The target is 2,3-diphosphoglycerate-dependent phosphoglycerate mutase from Clostridia.

Target sequence: MLIYVLRHGITQWNKLKKVQGAMDIPLAPEGIELAKRTGEALKDVPFDICFTSPLARARQTAHYVLGNRQIPVIEDKRIQEIDFGVLEGSRFKDEQGKIISHEMEIFFEEPQKLERPQNGENISDILKRTREFWVEKTTDPALADKTILVSSHGCAVRALLQNVYQDPEHFWHGCVPPNCSINLLEVKDGKARFLEEDKVYSEI

Starting minibinder sequence: MYIELFSDATRERAKKALNDPEFAEFYAEFVKEFEEKGLEDLPPEKLKYKLRYDFMKFLRKNPEIQQKFGFYDDVS

Predicted structure:
């Protein structure tokens, strides 16, 4: 089993430094362009099936990466971004790039200490649902020899990849995955390994 | 030093940034601070993950450098 774990392209809320979780923000024009270029770089990859977050930015990114491929594209809420609840849409950085939100400082520095925002999720919530997705897909006999695209989000990708890192002390393993980045995994005999980590195929 | 332990995107961006004297001096300071922690005896995987964590923490203390050389954190 080969799994290409994709983070969506750039959105206006990424550019505006707004907290973006469950809000259904679509790709910016640059994000569409980046997704198309990523798709060109991956044109020879024989994808059999795609699982995507239901959020527009993830679905759009998958669409442009897959191009003219005629494969199943299946929505799965378990790979949707962390829900920031009442924090959604708040600006978290100033003009100099300094983090100005106490909650977002915790999210980046010590994410597992972030208290669940009202109507939102904490790290344990997203780890639970992404692990359920991971276990179901990686143990499904119908997928065992497949090449799979997973279209997801920054925090959701890191949560999903905890099943490969197995390092509870370090959630982020570097920065948030770049827009349109790929983490390429091989899963064999119930064991997963990285073939690529945060690979970017094009820049804008 | 250590640059090969970063993930692909971070490694490539750091290699490019090292051509600028301002980033080269910044990175040298990071390496000095990291080595002063005396972590040479850690298993390779633990060293790698600690390095990646500490580098991003060091960047966040210097948001102008982070922004100038494109080491973005965002929320998605």
């Amino acid at each position: 089993m080969l799994i290409y774990v994709l983070r969506h392209g750039i959105t206006q809320w990424n550019k505006l430094k707004k907290v973006q979780g469950a809000m259904d923000i679509p790709l910016a024009p640059e994000g569409i362009e980046l997704a198309k270029r990523t798709g060109e770089a991956l044109k020879d990859v024989p994808f059999d099936i795609c699982f995507t977050s239901p959020l527009a930015r993830a679905r759009q990114t998958a669409h442009y990466v897959l191009g003219n491929r005629q494969i199943p594209v299946i929505e799965d809420k378990r790979i949707q971004e962390i829900d920031f609840g009442v924090l959604e849409g708040s600006r978290f950085k100033d003009e100099q790039g300094k983090i100005i939100s106490h909650e977002m400082e915790i999210f980046f520095e010590e994410p597992q200490k972030l208290e669940r925002p009202q109507n939102g999720e904490n790290i344990s919530d997203i780890l639970k649902r992404t692990r359920e997705f991971w276990v179901e897909k990686t143990t499904d006999p119908a997928l065992a020899d497949k090449t799979i695209l997973v279209s997801s989000h920054g925090c959701a990708v890191r949560a999903l990849l905890q099943n490969v890192y197995q390092d509870p002390e370090h959630f982020w393993h570097g920065c948030v995955p770049p827009n349109c980045s790929i983490n390429l995994l091989e899963v064999k005999d119930g064991k997963a390994r990285f073939l690529e980590e945060d690979k970017v195929y094009s820049e804008i | 030093m250590y640059i090969e332990l970063f993930s692909d995107a971070t490694r490539e961006r750091a290699k490019k940034a090292l051509n600028d004297p301002e980033f080269a001096e910044f990175y040298a300071e990071f390496v000095k601070e990291f080595e002063e922690k005396g972590l040479e005896d850690l298993p390779p995987e633990k060293l790698k993950y600690k390095l990646r964590y500490d580098f991003m923490k060091f960047l966040r203390k210097n948001p102008e450098i982070q922004q100038k050389f494109g080491f973005y954190d965002d929320v998605s």

All structures and outcomes here are computed predictions, and none has been checked by experiment.

## Trial 1: M56F

How does the binder's M56F variant stack up against the starting sequence on binding?

Prediction: Ahead of it. Both side chains lie against target G174 and C175 from helix 3, so the rigid aromatic ring may simply cover this patch better than flexible methionine. The variant becomes the parent sequence, on which further mutations are made.

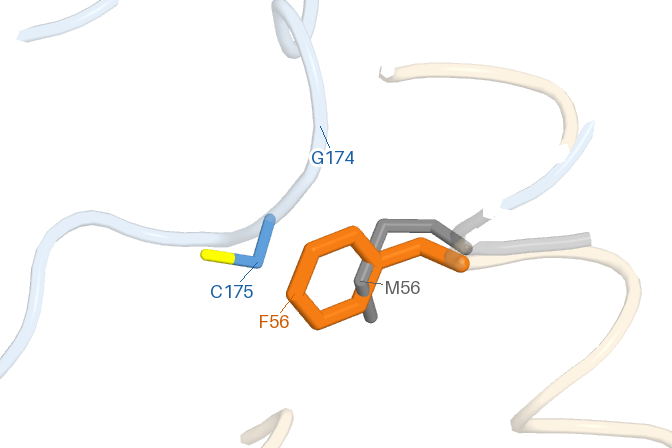
M56F beside target G174 and C175, with the old side chain gray, the new one orange and target residues blue. Dashes in these pictures mark polar contacts in a single prediction; the text follows the consensus of the predictions, so the two can differ.

## Trial 2: V75P

Does V75P gain or lose affinity compared with the parent sequence?

Prediction: Neither; modelled affinity is conserved. In the binder's tail, proline still touches target F92, F107 and F108, but gives up V19, F84, M104 and a backbone hydrogen bond to N14. The contacts do not explain why this costs so little. V75 stays.

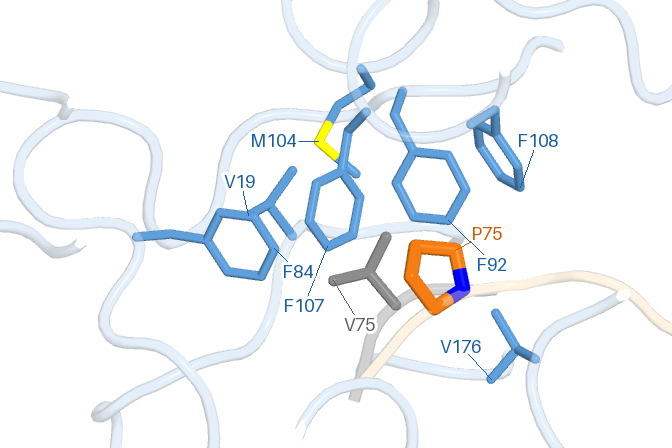
V75P among target V19, F84, F92, M104, F107 and F108.

## Trial 3: D73N

Does D73N leave binding better or worse?

Prediction: Binding looks about equal. This tail residue leaves target F108 and hydrogen-bonds to target K93 through its side chain instead of its backbone. Its charge seems dispensable, and the parent sequence is unchanged.

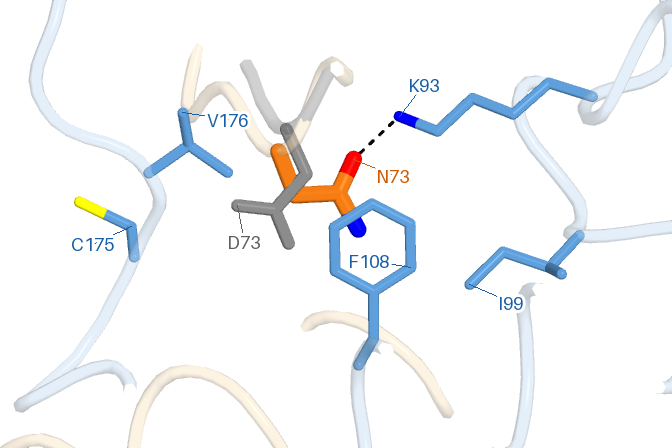
D73N near target K93, F108, C175 and V176.

## Trial 4: R60E

How does R60E compare with the parent sequence?

Prediction: Far behind it. On helix 3, arginine rests against target F108 and forms a salt bridge with target E109. Glutamate would plausibly repel E109, although the variant cannot be placed reliably enough to read its contacts. R60 stays.

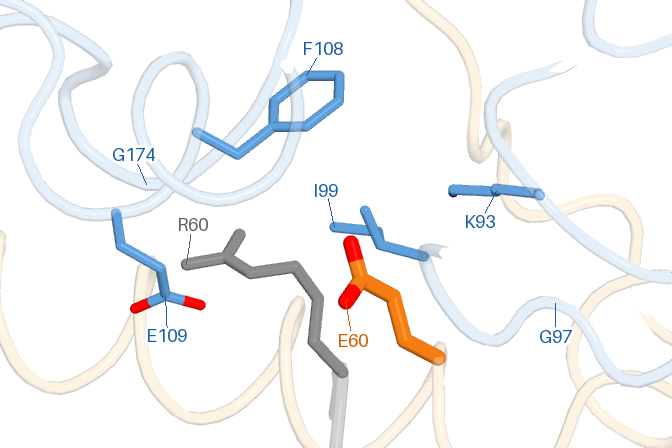
R60E with target I99, F108 and E109.

## Trial 5: Y53H

Is affinity gained or lost with Y53H?

Prediction: A gain is expected. Histidine on helix 3 keeps tyrosine's contact with target H170 but loses its hydrogen bond to the backbone of target E109. The smaller ring may fit more comfortably, though no new contact accounts for the gain. H53 joins the parent sequence.

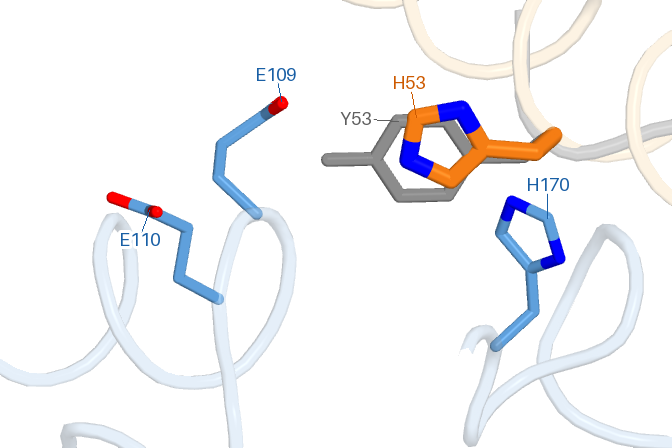
Y53H beside target E109, E110 and H170.

## Trial 6: K16G, R52Q, H53Y, K57S

Is binding better or worse with K16G, R52Q, H53Y and K57S together?

Prediction: Far worse. Q52 loses arginine's salt bridge to target E197 and instead hydrogen-bonds to the backbone of target H173. Y53 reverses the previous mutation, and G16 loses a glancing contact with target E203 and may loosen helix 1. A hydrogen bond from S57 to target E109 does not rescue the set. No mutation can be blamed alone, and all are dropped.

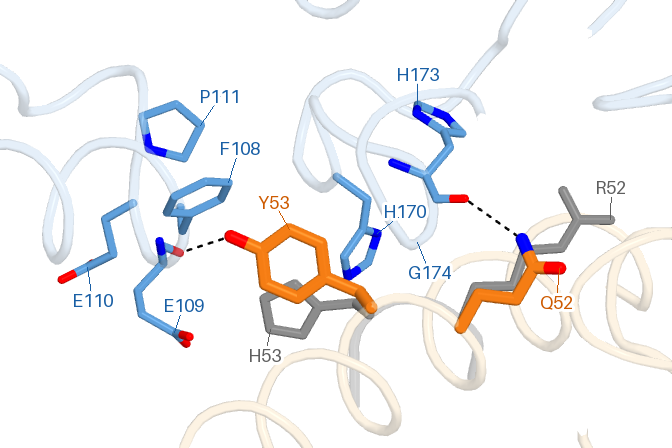
H53Y and R52Q near target E109, H170 and H173.

## Trial 7: Q67E

Where does Q67E stand against the parent sequence?

Prediction: Roughly level. This helix 4 position trades hydrogen bonds to the backbone of target E95 and G97 for a salt bridge with target K93, while staying against G97. The exchange appears even, and Q67 stays.

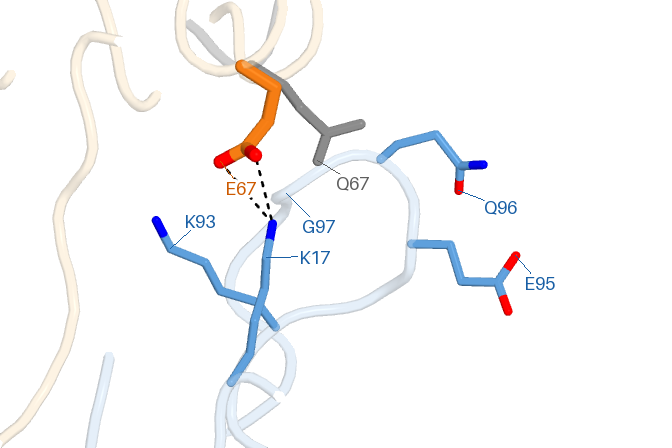
Q67E near target K17, K93, E95 and G97.

## Trial 8: K50E

Does K50E raise or lower affinity?

Prediction: Neither; computed affinity holds. Lysine on helix 3 only grazes target H170. Glutamate hydrogen-bonds to it but approaches the target's negative E169, so attraction and repulsion may cancel. The parent sequence is unchanged.

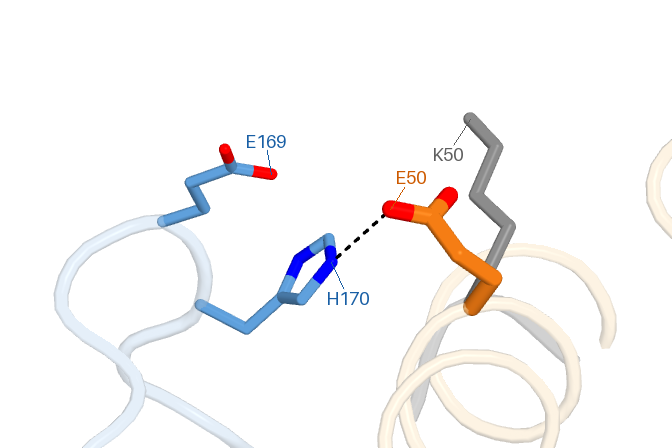
K50E beside target E169 and H170.

## Trial 9: Q67N

Does the Q67N variant bind better or worse?

Prediction: About equally. The shorter amide loses the hydrogen bonds to the target backbone and merely brushes target E95 and Q96, suggesting that those bonds contribute little. It is not kept.

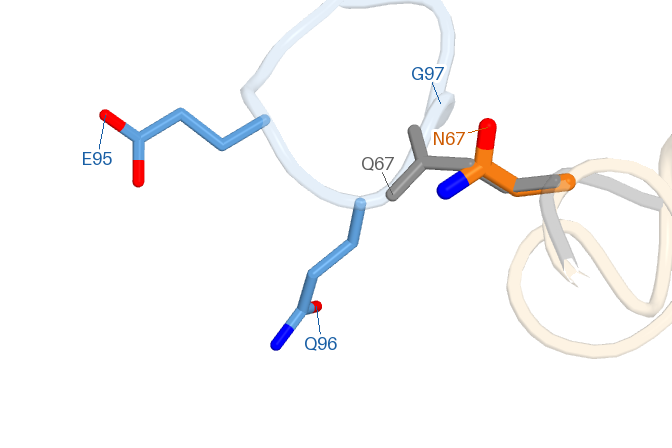
Q67N near target E95, Q96 and G97.

## Trial 10: F56Y, P63L, D73S, V75I

How do F56Y, P63L, D73S and V75I together measure up to the parent sequence?

Prediction: Roughly level. Y56 keeps an aromatic ring on target G174 and C175, and L63 on helix 4 still meets target K98. S73 loses most of aspartate's contacts, while I75 leaves the target's hydrophobic cluster and hydrogen-bonds through its backbone to target R7. Why these losses are tolerated is unclear. None of the mutations is kept.

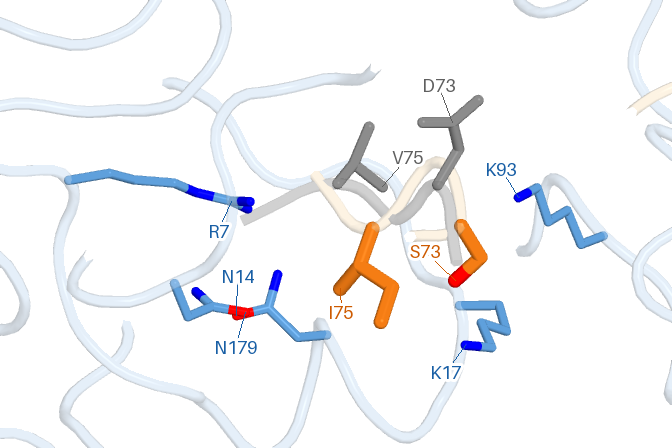
V75I and D73S near target R7, N14 and K93, with the old binder laid onto the new pose.

## Trial 11: R13K

Does R13K gain or lose affinity?

Prediction: Neither; it is expected to hold steady. Lysine on helix 1 loses arginine's salt bridge to target E203 and finds no lasting partner, so that bridge seems to matter little. R13 stays.

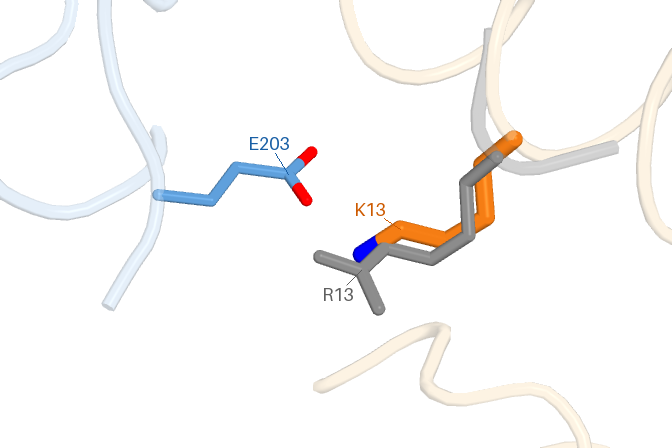
R13K with target E203.

## Trial 12: A9D, R52S, R60F, S76M

Do A9D, R52S, R60F and S76M leave binding better or worse?

Prediction: Much worse. S52 and F60 lose the salt bridges to target E197 and E109, and D9 on helix 1 loses backbone pairing with target D198. At the tail's end, M76 swaps serine's side-chain hydrogen bonds to target R7, E81 and G154 for packing against target F84, F107 and F108. Any of these changes could contribute, and the set is dropped.

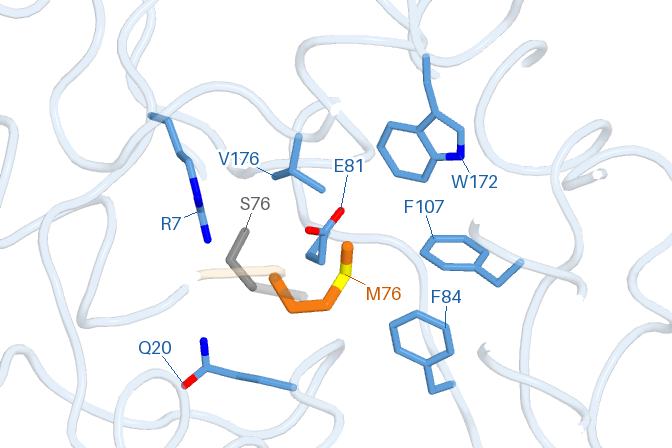
S76M among target R7, Q20, E81, F84 and F107.

## Trial 13: R60Q

How does R60Q stack up against the parent sequence?

Prediction: About level. Glutamine stays against target F108 without the salt bridge to target E109. Since a neutral residue is tolerated, the large predicted loss with R60E probably reflects the added negative charge more than the missing bridge. R60 stays.

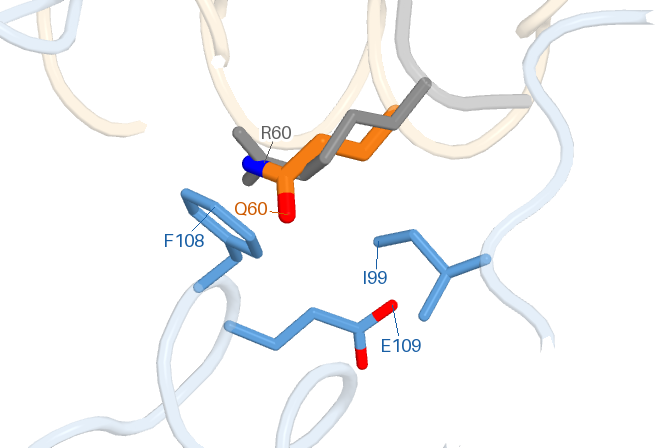
R60Q beside target I99, F108 and E109.

## Trial 14: S7P, F56L, Q67S, V75A

Is affinity gained or lost with S7P, F56L, Q67S and V75A?

Prediction: A loss is expected. L56 reaches target C175 but no longer G174. A75 keeps target F84 and F92 but loses V19, M104, F107 and F108. P7, in the loop before helix 1, gives up a hydrogen bond to target D198, and S67 only skims target Q96. Thinner hydrophobic packing is a plausible cause, though no mutation is isolated. The set is dropped.

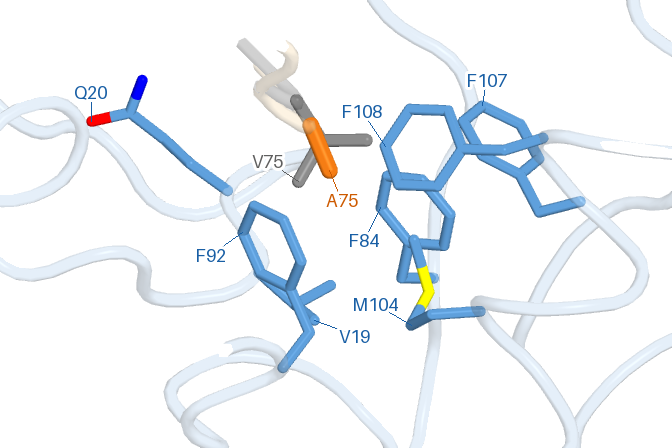
V75A among target Q20, F84, F92, M104, F107 and F108.

## Trial 15: R52T

Does the R52T variant hold the target better or worse than the parent sequence does?

Prediction: Far worse. Arginine on helix 3 lies along target H173 and forms a salt bridge with target E197. Short, neutral threonine does neither and settles against target G174 and C175. Binder S7 and D8 also lose contacts with E197, suggesting that arginine helps hold the neighbouring interface in place. Its removal may also explain part of trials 6 and 12. R52 stays.

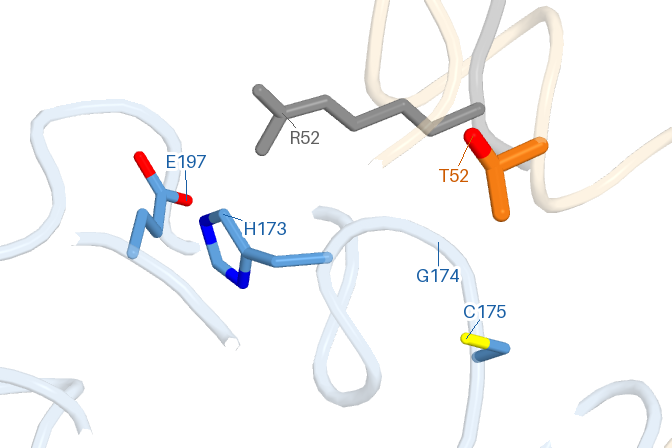
R52T near target H173, G174, C175 and E197.

## Trial 16: E64D

How does E64D compare with the parent sequence?

Prediction: Roughly level. Either acid on helix 4 makes only slight contact with target Q96, so side-chain length probably matters little here. E64 stays.

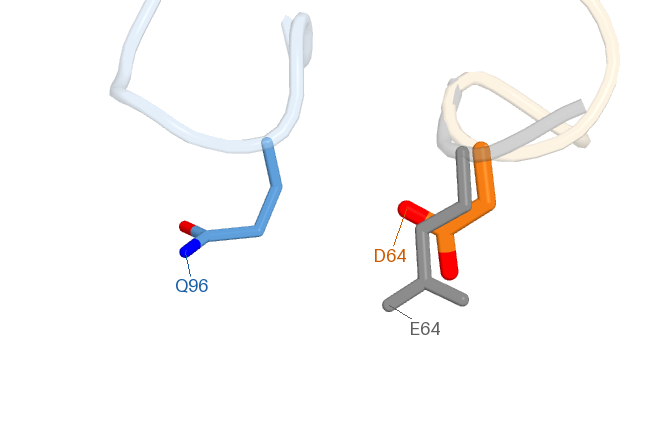
E64D beside target Q96.

## Trial 17: S7P, K50E, Q67E, D74N

Do S7P, K50E, Q67E and D74N together raise or lower affinity?

Prediction: Modelled affinity rises. In the tail, N74 replaces a salt bridge to target R7 with hydrogen bonds to target R7 and N179 and packing against N14. E67 forms salt bridges with target K17 and K93. E50 hydrogen-bonds to target H170 despite the target's nearby D167 and E169, and P7 stays against target E197 and D198.

K50E and Q67E each make little difference alone, so the gain may come from D74N, S7P or the combination. All four enter the parent sequence.

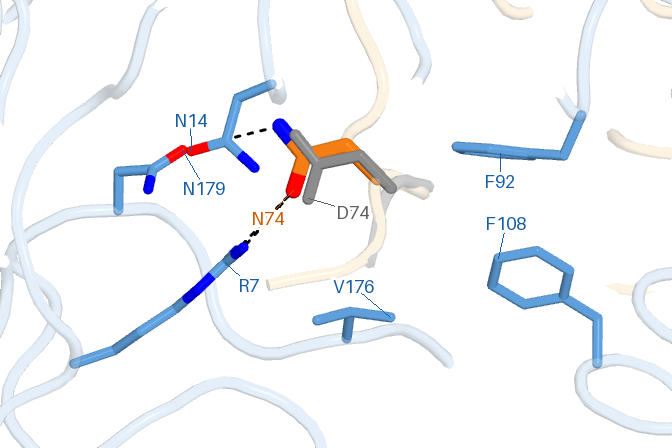
D74N near target R7, N14 and N179.

## Trial 18: F69Y

Is binding better or worse with F69Y?

Prediction: It looks about equal. Neither ring on helix 4 makes lasting contact with the target, which probably leaves the added hydroxyl nothing to contribute. F69 stays.

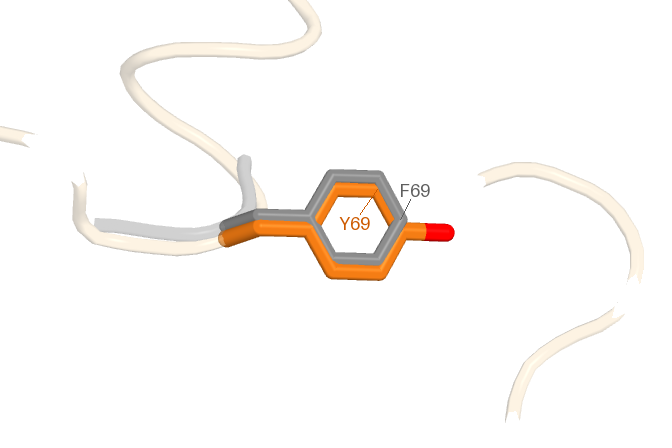
F69Y, with no target residue close enough to be drawn.

## What the predictions favor

The best design comes from trial 17 and carries S7P, K50E, Y53H, M56F, Q67E and D74N. It is predicted to bind far better than the starting sequence, with a confidently modelled interface.

Final sequence: MYIELFPDATRERAKKALNDPEFAEFYAEFVKEFEEKGLEDLPPEKLKYELRHDFFKFLRKNPEIQEKFGFYDNVS

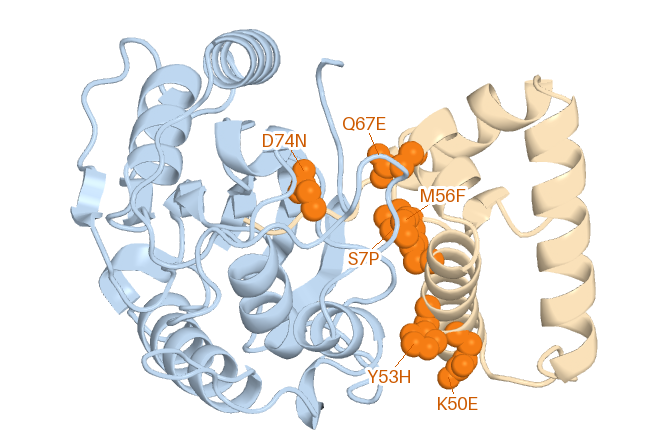
The whole final complex, with the target pale blue, the binder pale orange and side chains that differ from the start as orange spheres.

The clearest preferences lie on binder helix 3. The predictions favor a long, positive arginine at 52 for target E197, histidine over tyrosine at 53 against target H170, and an aromatic ring at 56 over target G174 and C175. Position 60, against target F108, accepts arginine or glutamine.

Around this core, binder residues 8 and 9 pair their backbone with target E197 and D198, V75 sits among the target's phenylalanines, and the small, polar S76 hydrogen-bonds to target R7 and H8. Binder P7, E50, E67 and N74 are favored as a group. The single mutations tried at binder positions 13, 64, 67, 69, 73 and even the well-packed 75 change little.

The predictions argue most strongly against a short, neutral residue at binder position 52 and a negative charge at 60. Less certainly, they also argue against shrinking the hydrophobic side chains at 56 and 75 together.